Side-chain swaps in a minibinder against an alphaproteobacterial translational machinery protein

The target was a translational machinery protein from Alphaproteobacteria, or possibly one domain of it: MSAPHAAVWLNADEAHIYRFGAGEVEKRDVKANGDIRDDRAYFEAILAELTEVEGWMIAGPTGPLKDFEKYVRVGHAEQLGKKLVGVEAMDHPRDGELLRHARRRLAF

The starting design was a 92-residue minibinder: SDEEIFEELYEEVGELFGGDKELLYKIYKEFREKFPDIDVDEVIDLFAEAAIQMAAKSKDGKFSFKNFTEEDRKELIKILKELAEEAKKRKQ

Co-folded model of the target and the binder:
Amino acid sequence: MSAPHAAVWLNADEAHIYRFGAGEVEKRDVKANGDIRDDRAYFEAILAELTEVEGWMIAGPTGPLKDFEKYVRVGHAEQLGKKLVGVEAMDHPRDGELLRHARRRLAF
Amino acid sequence: SDEEIFEELYEEVGELFGGDKELLYKIYKEFREKFPDIDVDEVIDLFAEAAIQMAAKSKDGKFSFKNFTEEDRKELIKILKELAEEAKKRKQ
């Protein structure tokens, strides 16, 4: 069972994916292992970890962050794009800092 | 106050701990005996990070607080202490 909330920190080379909620916590890592300029495969690998999320956010250095956001909003607008509630430029936060930001973005 | 800090901690990260307020309170009090001077924002960050590290150290990257054992409790406390010591170094 996958937790309903997610936070993703990414740069051009790797992504850290945190899923959480209902007493469950999960961490996954995705690396850009293909050709240097094939961002699509890298981005799709990240999105494959986000099945059934109810709300999520992304963080990272500005360049890769904007590239990934655009990819999601252009190609995945009706599914994951609608549920993306936060985009924050962050320079390699600790896991707890990221989750605190994610929780606040997803809290009501 | 200590009670106000705990209530904010529970508000922010209680869901990560399965909504088990009594469990979180006991862990919090044990932690505060050793680290009474860490401010509320840092306590919240450390507890969130400790929950993630429980998952990161498992073989499948997943952890559930719904089946929380005494062995899990010992590991969580150990992680919290390590994170608190690292946090003190960052402030020096």

The site on the target comprised a strand region, Y18 to R28, and an arginine-rich, mostly helical stretch, R94 to R104. All structures and binding outcomes were computed, and none was tested by experiment. Each variant was made from the best design so far, called the parent sequence, and its swaps were carried forward only where stated.

1. D60N replaced a binder loop aspartate that made a backbone hydrogen bond with target R28. The predicted effect on this binder was to leave affinity about unchanged. Asparagine kept the bond, which apparently did not require a negative charge.

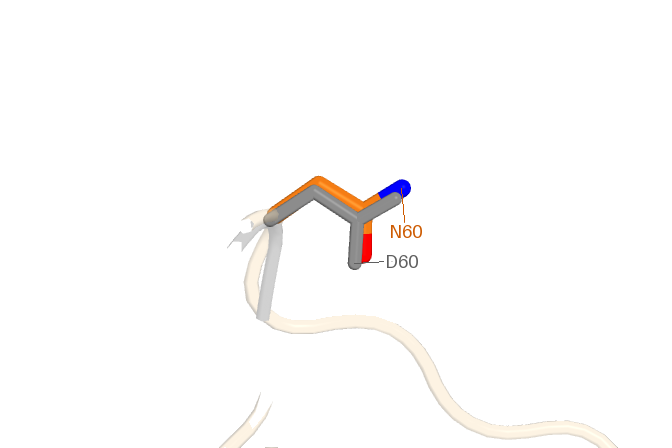
D60N, with the old side chain gray and the new one orange; target residues, blue in other close-ups, are too distant to appear. Throughout, dashed lines are the polar contacts of just the one model drawn; the text follows the consensus of the predictions, so the two can differ.

2. A48L enlarged a residue in binder helix 3 that rested on target G96. The variant was predicted to bind more tightly and became the parent sequence. L48 packed against target L99, R100 and R103, while binder L16 gained contact with target V25. Leucine probably filled space that alanine could not, meeting another leucine and the nonpolar stems of the arginines.

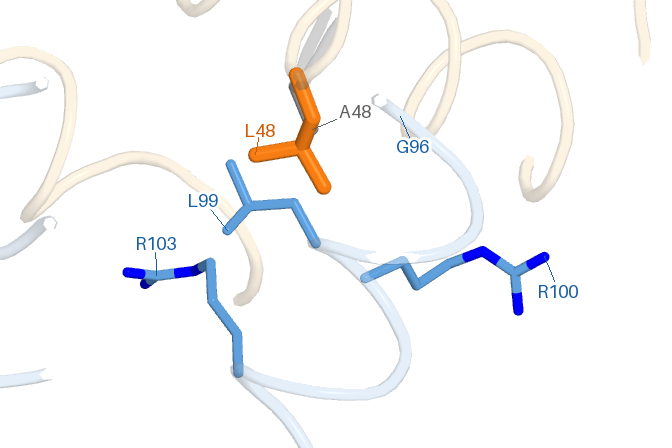
A48L with target G96, L99, R100 and R103.

3. E15D shortened an acid in binder helix 1 whose backbone bonded to that of target G23. The change increased predicted affinity for the target and was carried forward. D15 kept the bond and added a salt bridge to target R103, suggesting that the shorter side chain placed its charge better. Binder K66 also paired with target E24.

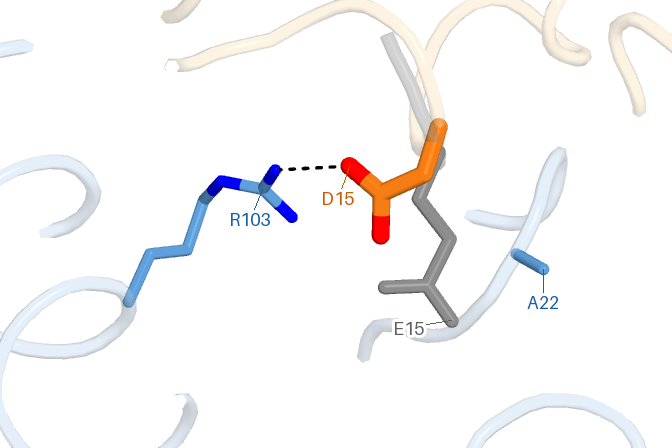
E15D with target A22 and R103.

4. D15L put a hydrocarbon in place of the aspartate that engaged target G23 and R103. Its computed effect was to lower affinity. The backbone bond survived but the salt bridge did not, supporting the inference that a well-placed acid mattered here.

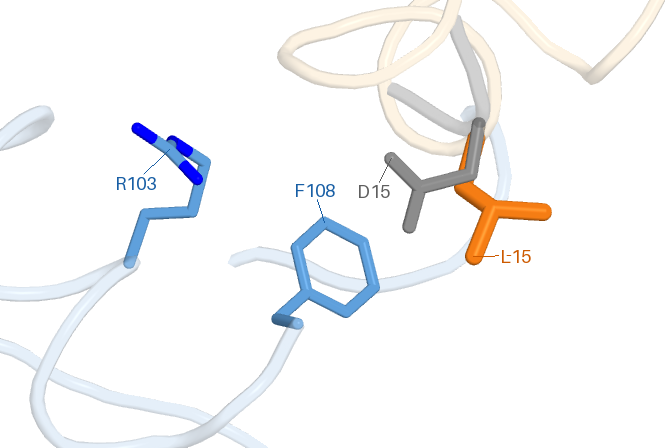
D15L with target R103 and F108.

5. L48K introduced a positive charge where the binder's leucine lay against target L99 and R100. The model made this a far looser binder than the parent sequence. Lysine reached the same residues, but binder E12 lost its salt bridge to target R104. Partly burying a cation among arginines was probably costly.

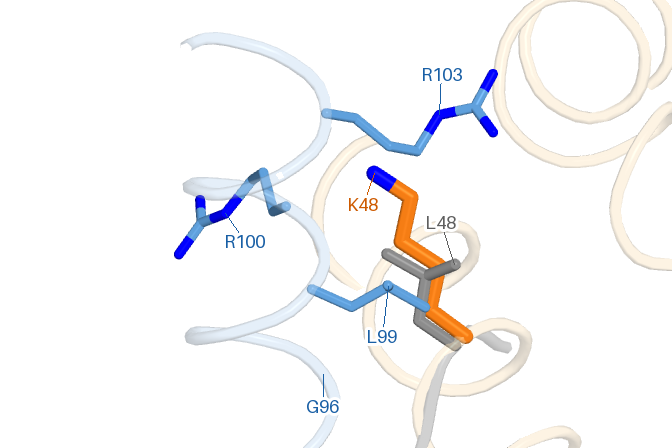
L48K with target G96, L99, R100 and R103.

6. E12D/L48R/E49A/F65Y altered binder residues across the site: E12 had engaged target R103 and R104, L48 target L99 and R100, E49 target R94, and F65 target G23. Together the changes greatly decreased predicted affinity. The salt bridges to R104 and R94 disappeared, and binder R48 sat near the like charge of target R100, although Y65 added packing on target V25. Repulsion and lost ion pairs were both plausible causes, and the variant did not separate them.

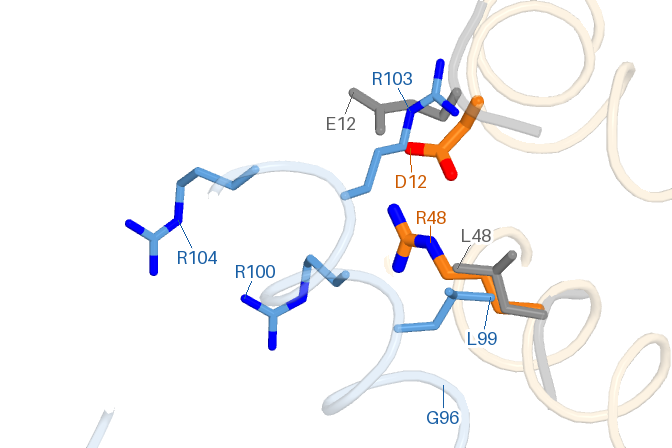
L48R and E12D with target G96, L99, R100, R103 and R104.

7. D60N recurred in the newer parent sequence, where the aspartate still made its backbone bond with target R28. In the prediction, it kept affinity about the same. The bond persisted, again suggesting that the charge was dispensable.

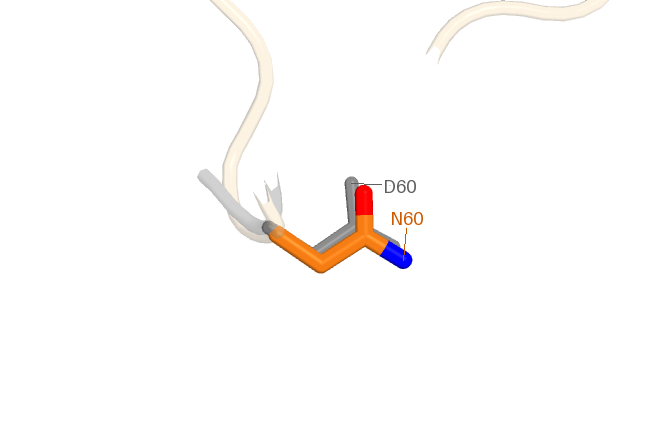
D60N, with no target residue near enough to draw.

8. I52V/A56K/F63Y/K66N spanned binder helix 3, the strand and the following loop. I52 had packed against target Y18, K27, D95 and L99, A56 had no stable partner, F63 paired with the target V25 backbone, and K66 formed a salt bridge with target E24. The variant was modelled as a tighter binder and became the parent sequence. V52 kept all but the L99 contact, Y63 kept the backbone pairing, and N66 gave up the salt bridge. K56 paired with target D95 despite lying against target K27, and binder E12 and D41 both gained salt bridges to target R100. The new ion pairs may have explained the gain, but no swap was isolated.

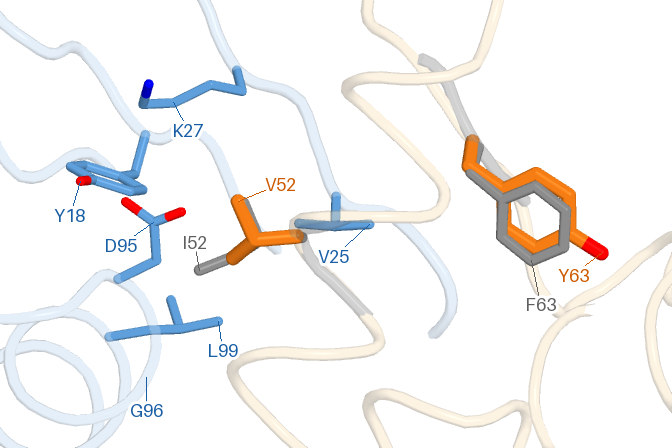
I52V and F63Y with target Y18, V25, K27, D95, G96 and L99.

9. S64N replaced a serine in the binder strand that hydrogen-bonded to target E24. The change did not appreciably alter computed affinity. N64 only grazed target G23 and E24, so the serine's bond probably contributed little.

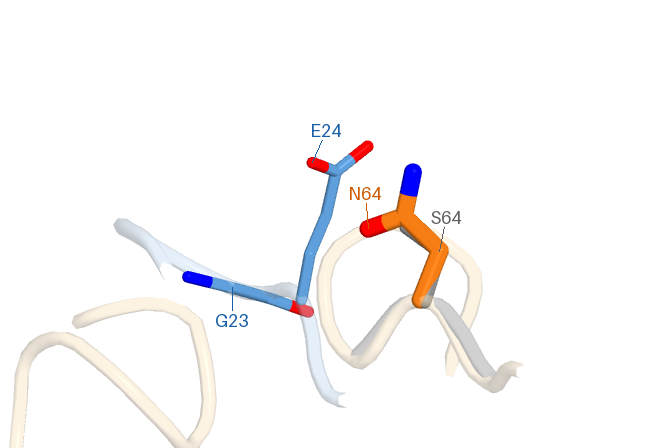
S64N with target G23 and E24.

10. D45N neutralized an acid in binder helix 3 that paired with target R100 but lay near target E97. Its predicted effect on affinity was negligible. N45 packed against E97, and relief of repulsion may have offset the lost salt bridge.

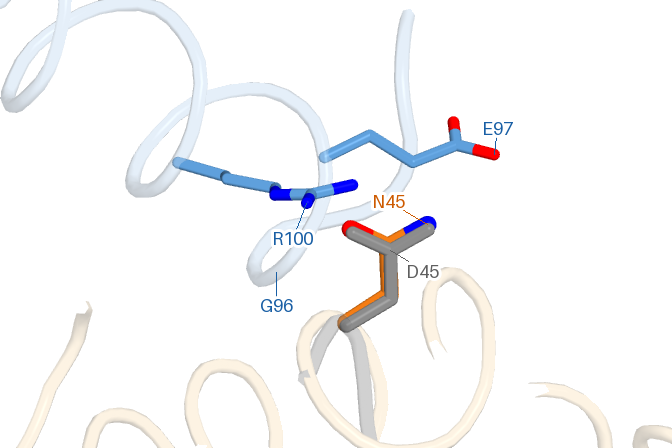
D45N with target G96, E97 and R100.

11. N66K restored lysine at a binder loop position that brushed target A22, G23 and E24. The variant was expected to bind neither more tightly nor more loosely than the parent sequence. K66 rested on G23 without recovering its salt bridge, consistent with a peripheral role.

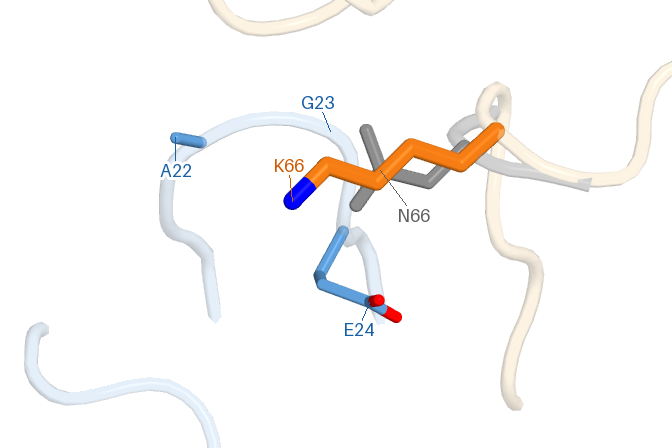
N66K with target A22, G23 and E24.

12. D39S changed a binder loop residue with no persistent target contact. The swap decreased predicted affinity. Serine also had no steady partner. Binder S64 lost its bond to target E24, but that loss had been tolerated before, so the contacts did not explain the result.

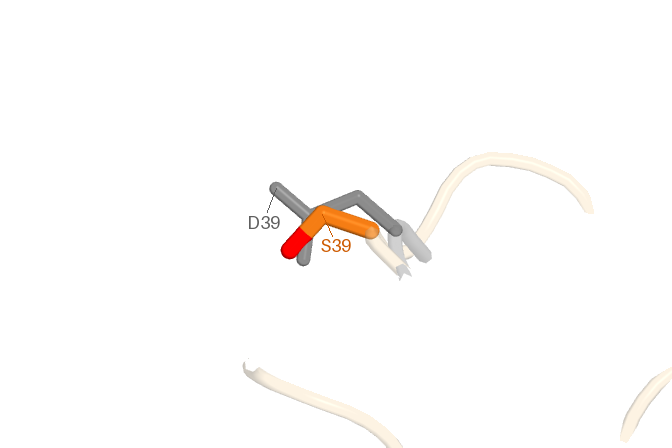
D39S, with no target residue near enough to draw.

13. V13I enlarged a residue in binder helix 1 that only just reached target R103. The modelled effect was to leave affinity much as it was. Isoleucine remained equally marginal, its extra carbon apparently finding little to pack against on the target.

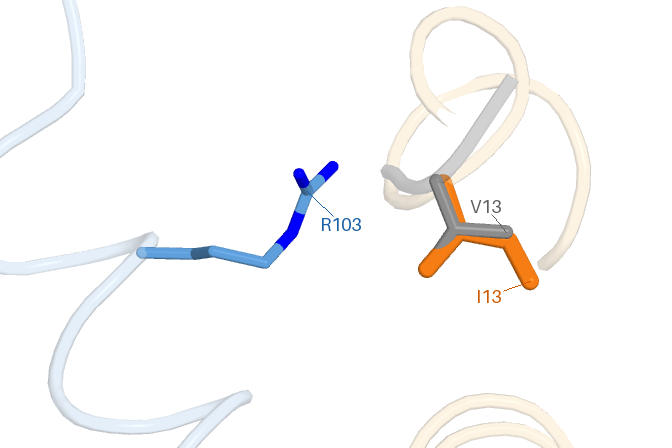
V13I with target R103.

14. I44D/V52Q/Q53R/D60W altered binder helix 3 and the loop after it. I44 had packed against target R100, and V52 against target Y18, K27 and D95; Q53 skimmed D95, and D60 bonded to target R28. The variant was predicted to be a far looser binder. It could not be placed reliably on the target, so its contacts were unknown. Making two nonpolar packing residues polar was one possible cause.

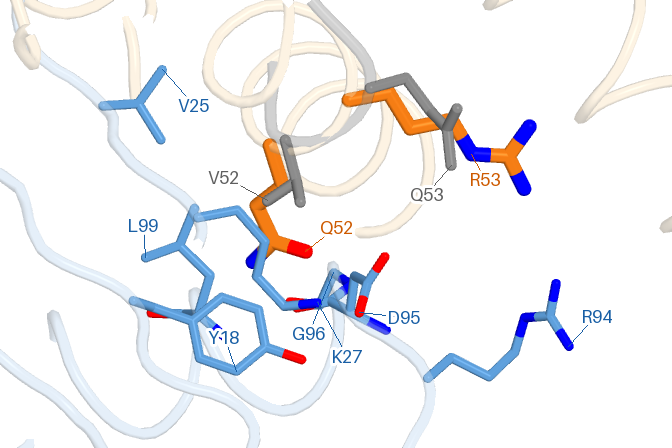
V52Q and Q53R laid onto the parent sequence's pose, with target residues including Y18, K27, R94 and D95.

15. L16V/E49L/A51L/K56A replaced binder E49 and K56, the salt-bridge partners of target R94 and D95, along with L16 and A51, whose light contacts included target V25. The changes sharply decreased computed affinity. No dependable bound arrangement emerged. Removing the charged partners may have contributed, as may altered packing within the binder.

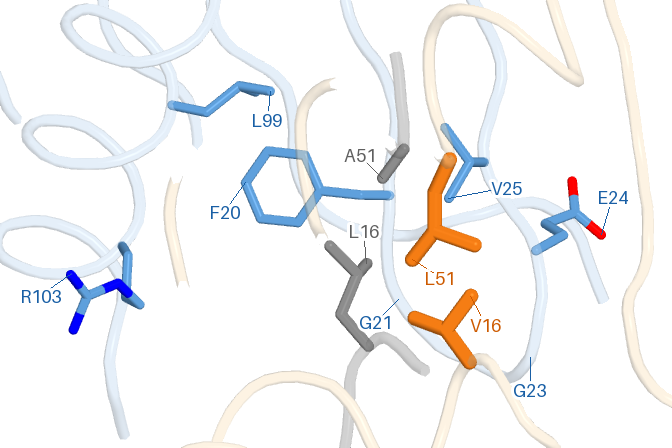
L16V and A51L with target residues including F20, V25, L99 and R103.

16. D45N/L48A/Y63F/K81E involved binder D45 and L48, which both met target R100, Y63, which paired with target V25, and K81, which had no stable target contact. Their predicted effect was to lower affinity. N45 hydrogen-bonded to R100, F63 kept the backbone pairing, and E81 found no partner, while A48 retreated from target L99 and R100 to G96. Given variants 2 and 10, losing the leucine was the likeliest cause, although the other swaps could not be excluded.

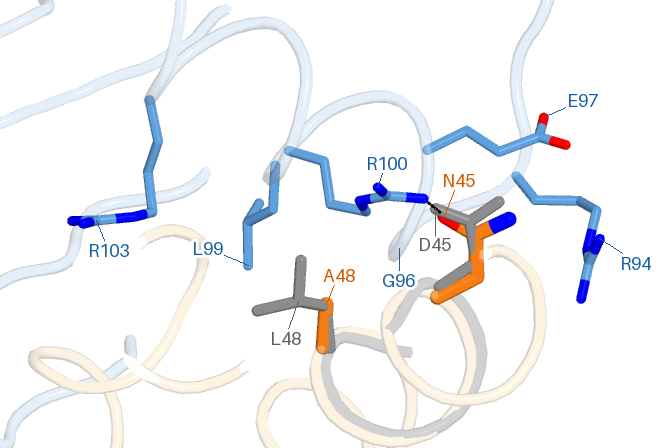
D45N and L48A with target residues including G96, E97, L99 and R100.

17. L16V/E49L/V52A/Y63F changed the binder's lightly engaged L16, its partners for target R94 and the target V25 backbone, and the valine lying against target Y18, K27 and D95. The model made this a much looser binder than the parent sequence. V16 stayed marginal and F63 kept its backbone bond. L49 rested on D95 without a salt bridge to R94, A52 reached only Y18, and binder E12 lost its hold on target R100. Lost charge pairing and thinner packing probably acted together.

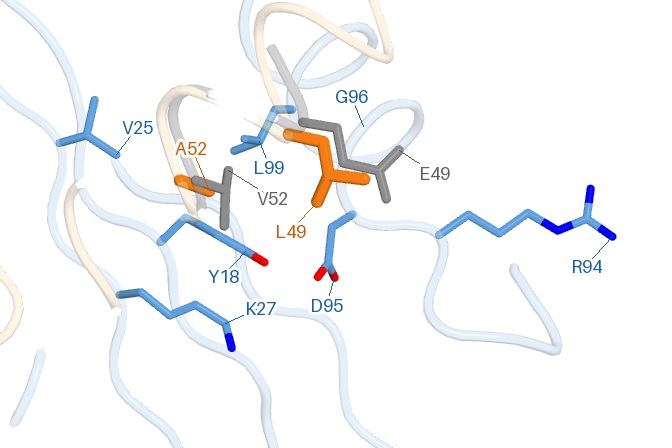
V52A and E49L with target residues including Y18, K27, R94 and D95.

The best design was variant 8, which carried E15D/A48L/I52V/A56K/F63Y/K66N relative to the start. Its interface was confidently modelled, and it was predicted to bind far better than the starting design.

Its sequence was: SDEEIFEELYEEVGDLFGGDKELLYKIYKEFREKFPDIDVDEVIDLFLEAAVQMAKKSKDGKYSFNNFTEEDRKELIKILKELAEEAKKRKQ

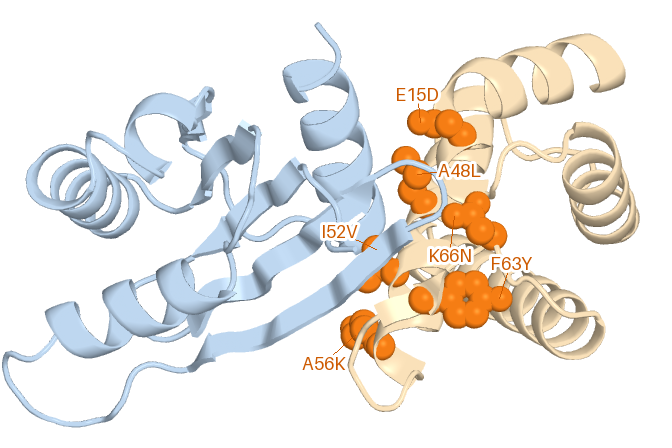
The final complex, with the target pale blue, the binder pale orange and side chains that differ from the start as orange spheres.

Against the target helix, the predictions favored a leucine at binder position 48, packed on target L99 and R100, and an aspartate at 15, paired with target R103. Single swaps supported both. Further binder acids met the target's arginines: E12 paired with R100 and R104, D41 and D45 with R100, and E49 with R94. Nonpolar side chains at binder positions 44 and 52, and a lysine at 56 facing target D95, also belonged to the favored interface, although they, like E12 and E49, were changed only in combinations.

Along the target strand, binder residues 60 to 65 held mainly through backbone bonds, and the single swaps at 60, 64 and 66 were tolerated, as were V13I and D45N. The predictions disfavored alanine or a positive charge at 48, leucine at 15 and, for unclear reasons, serine at 39. They also went strongly against every combination that removed the acid at 49 or put glutamine or alanine at 52.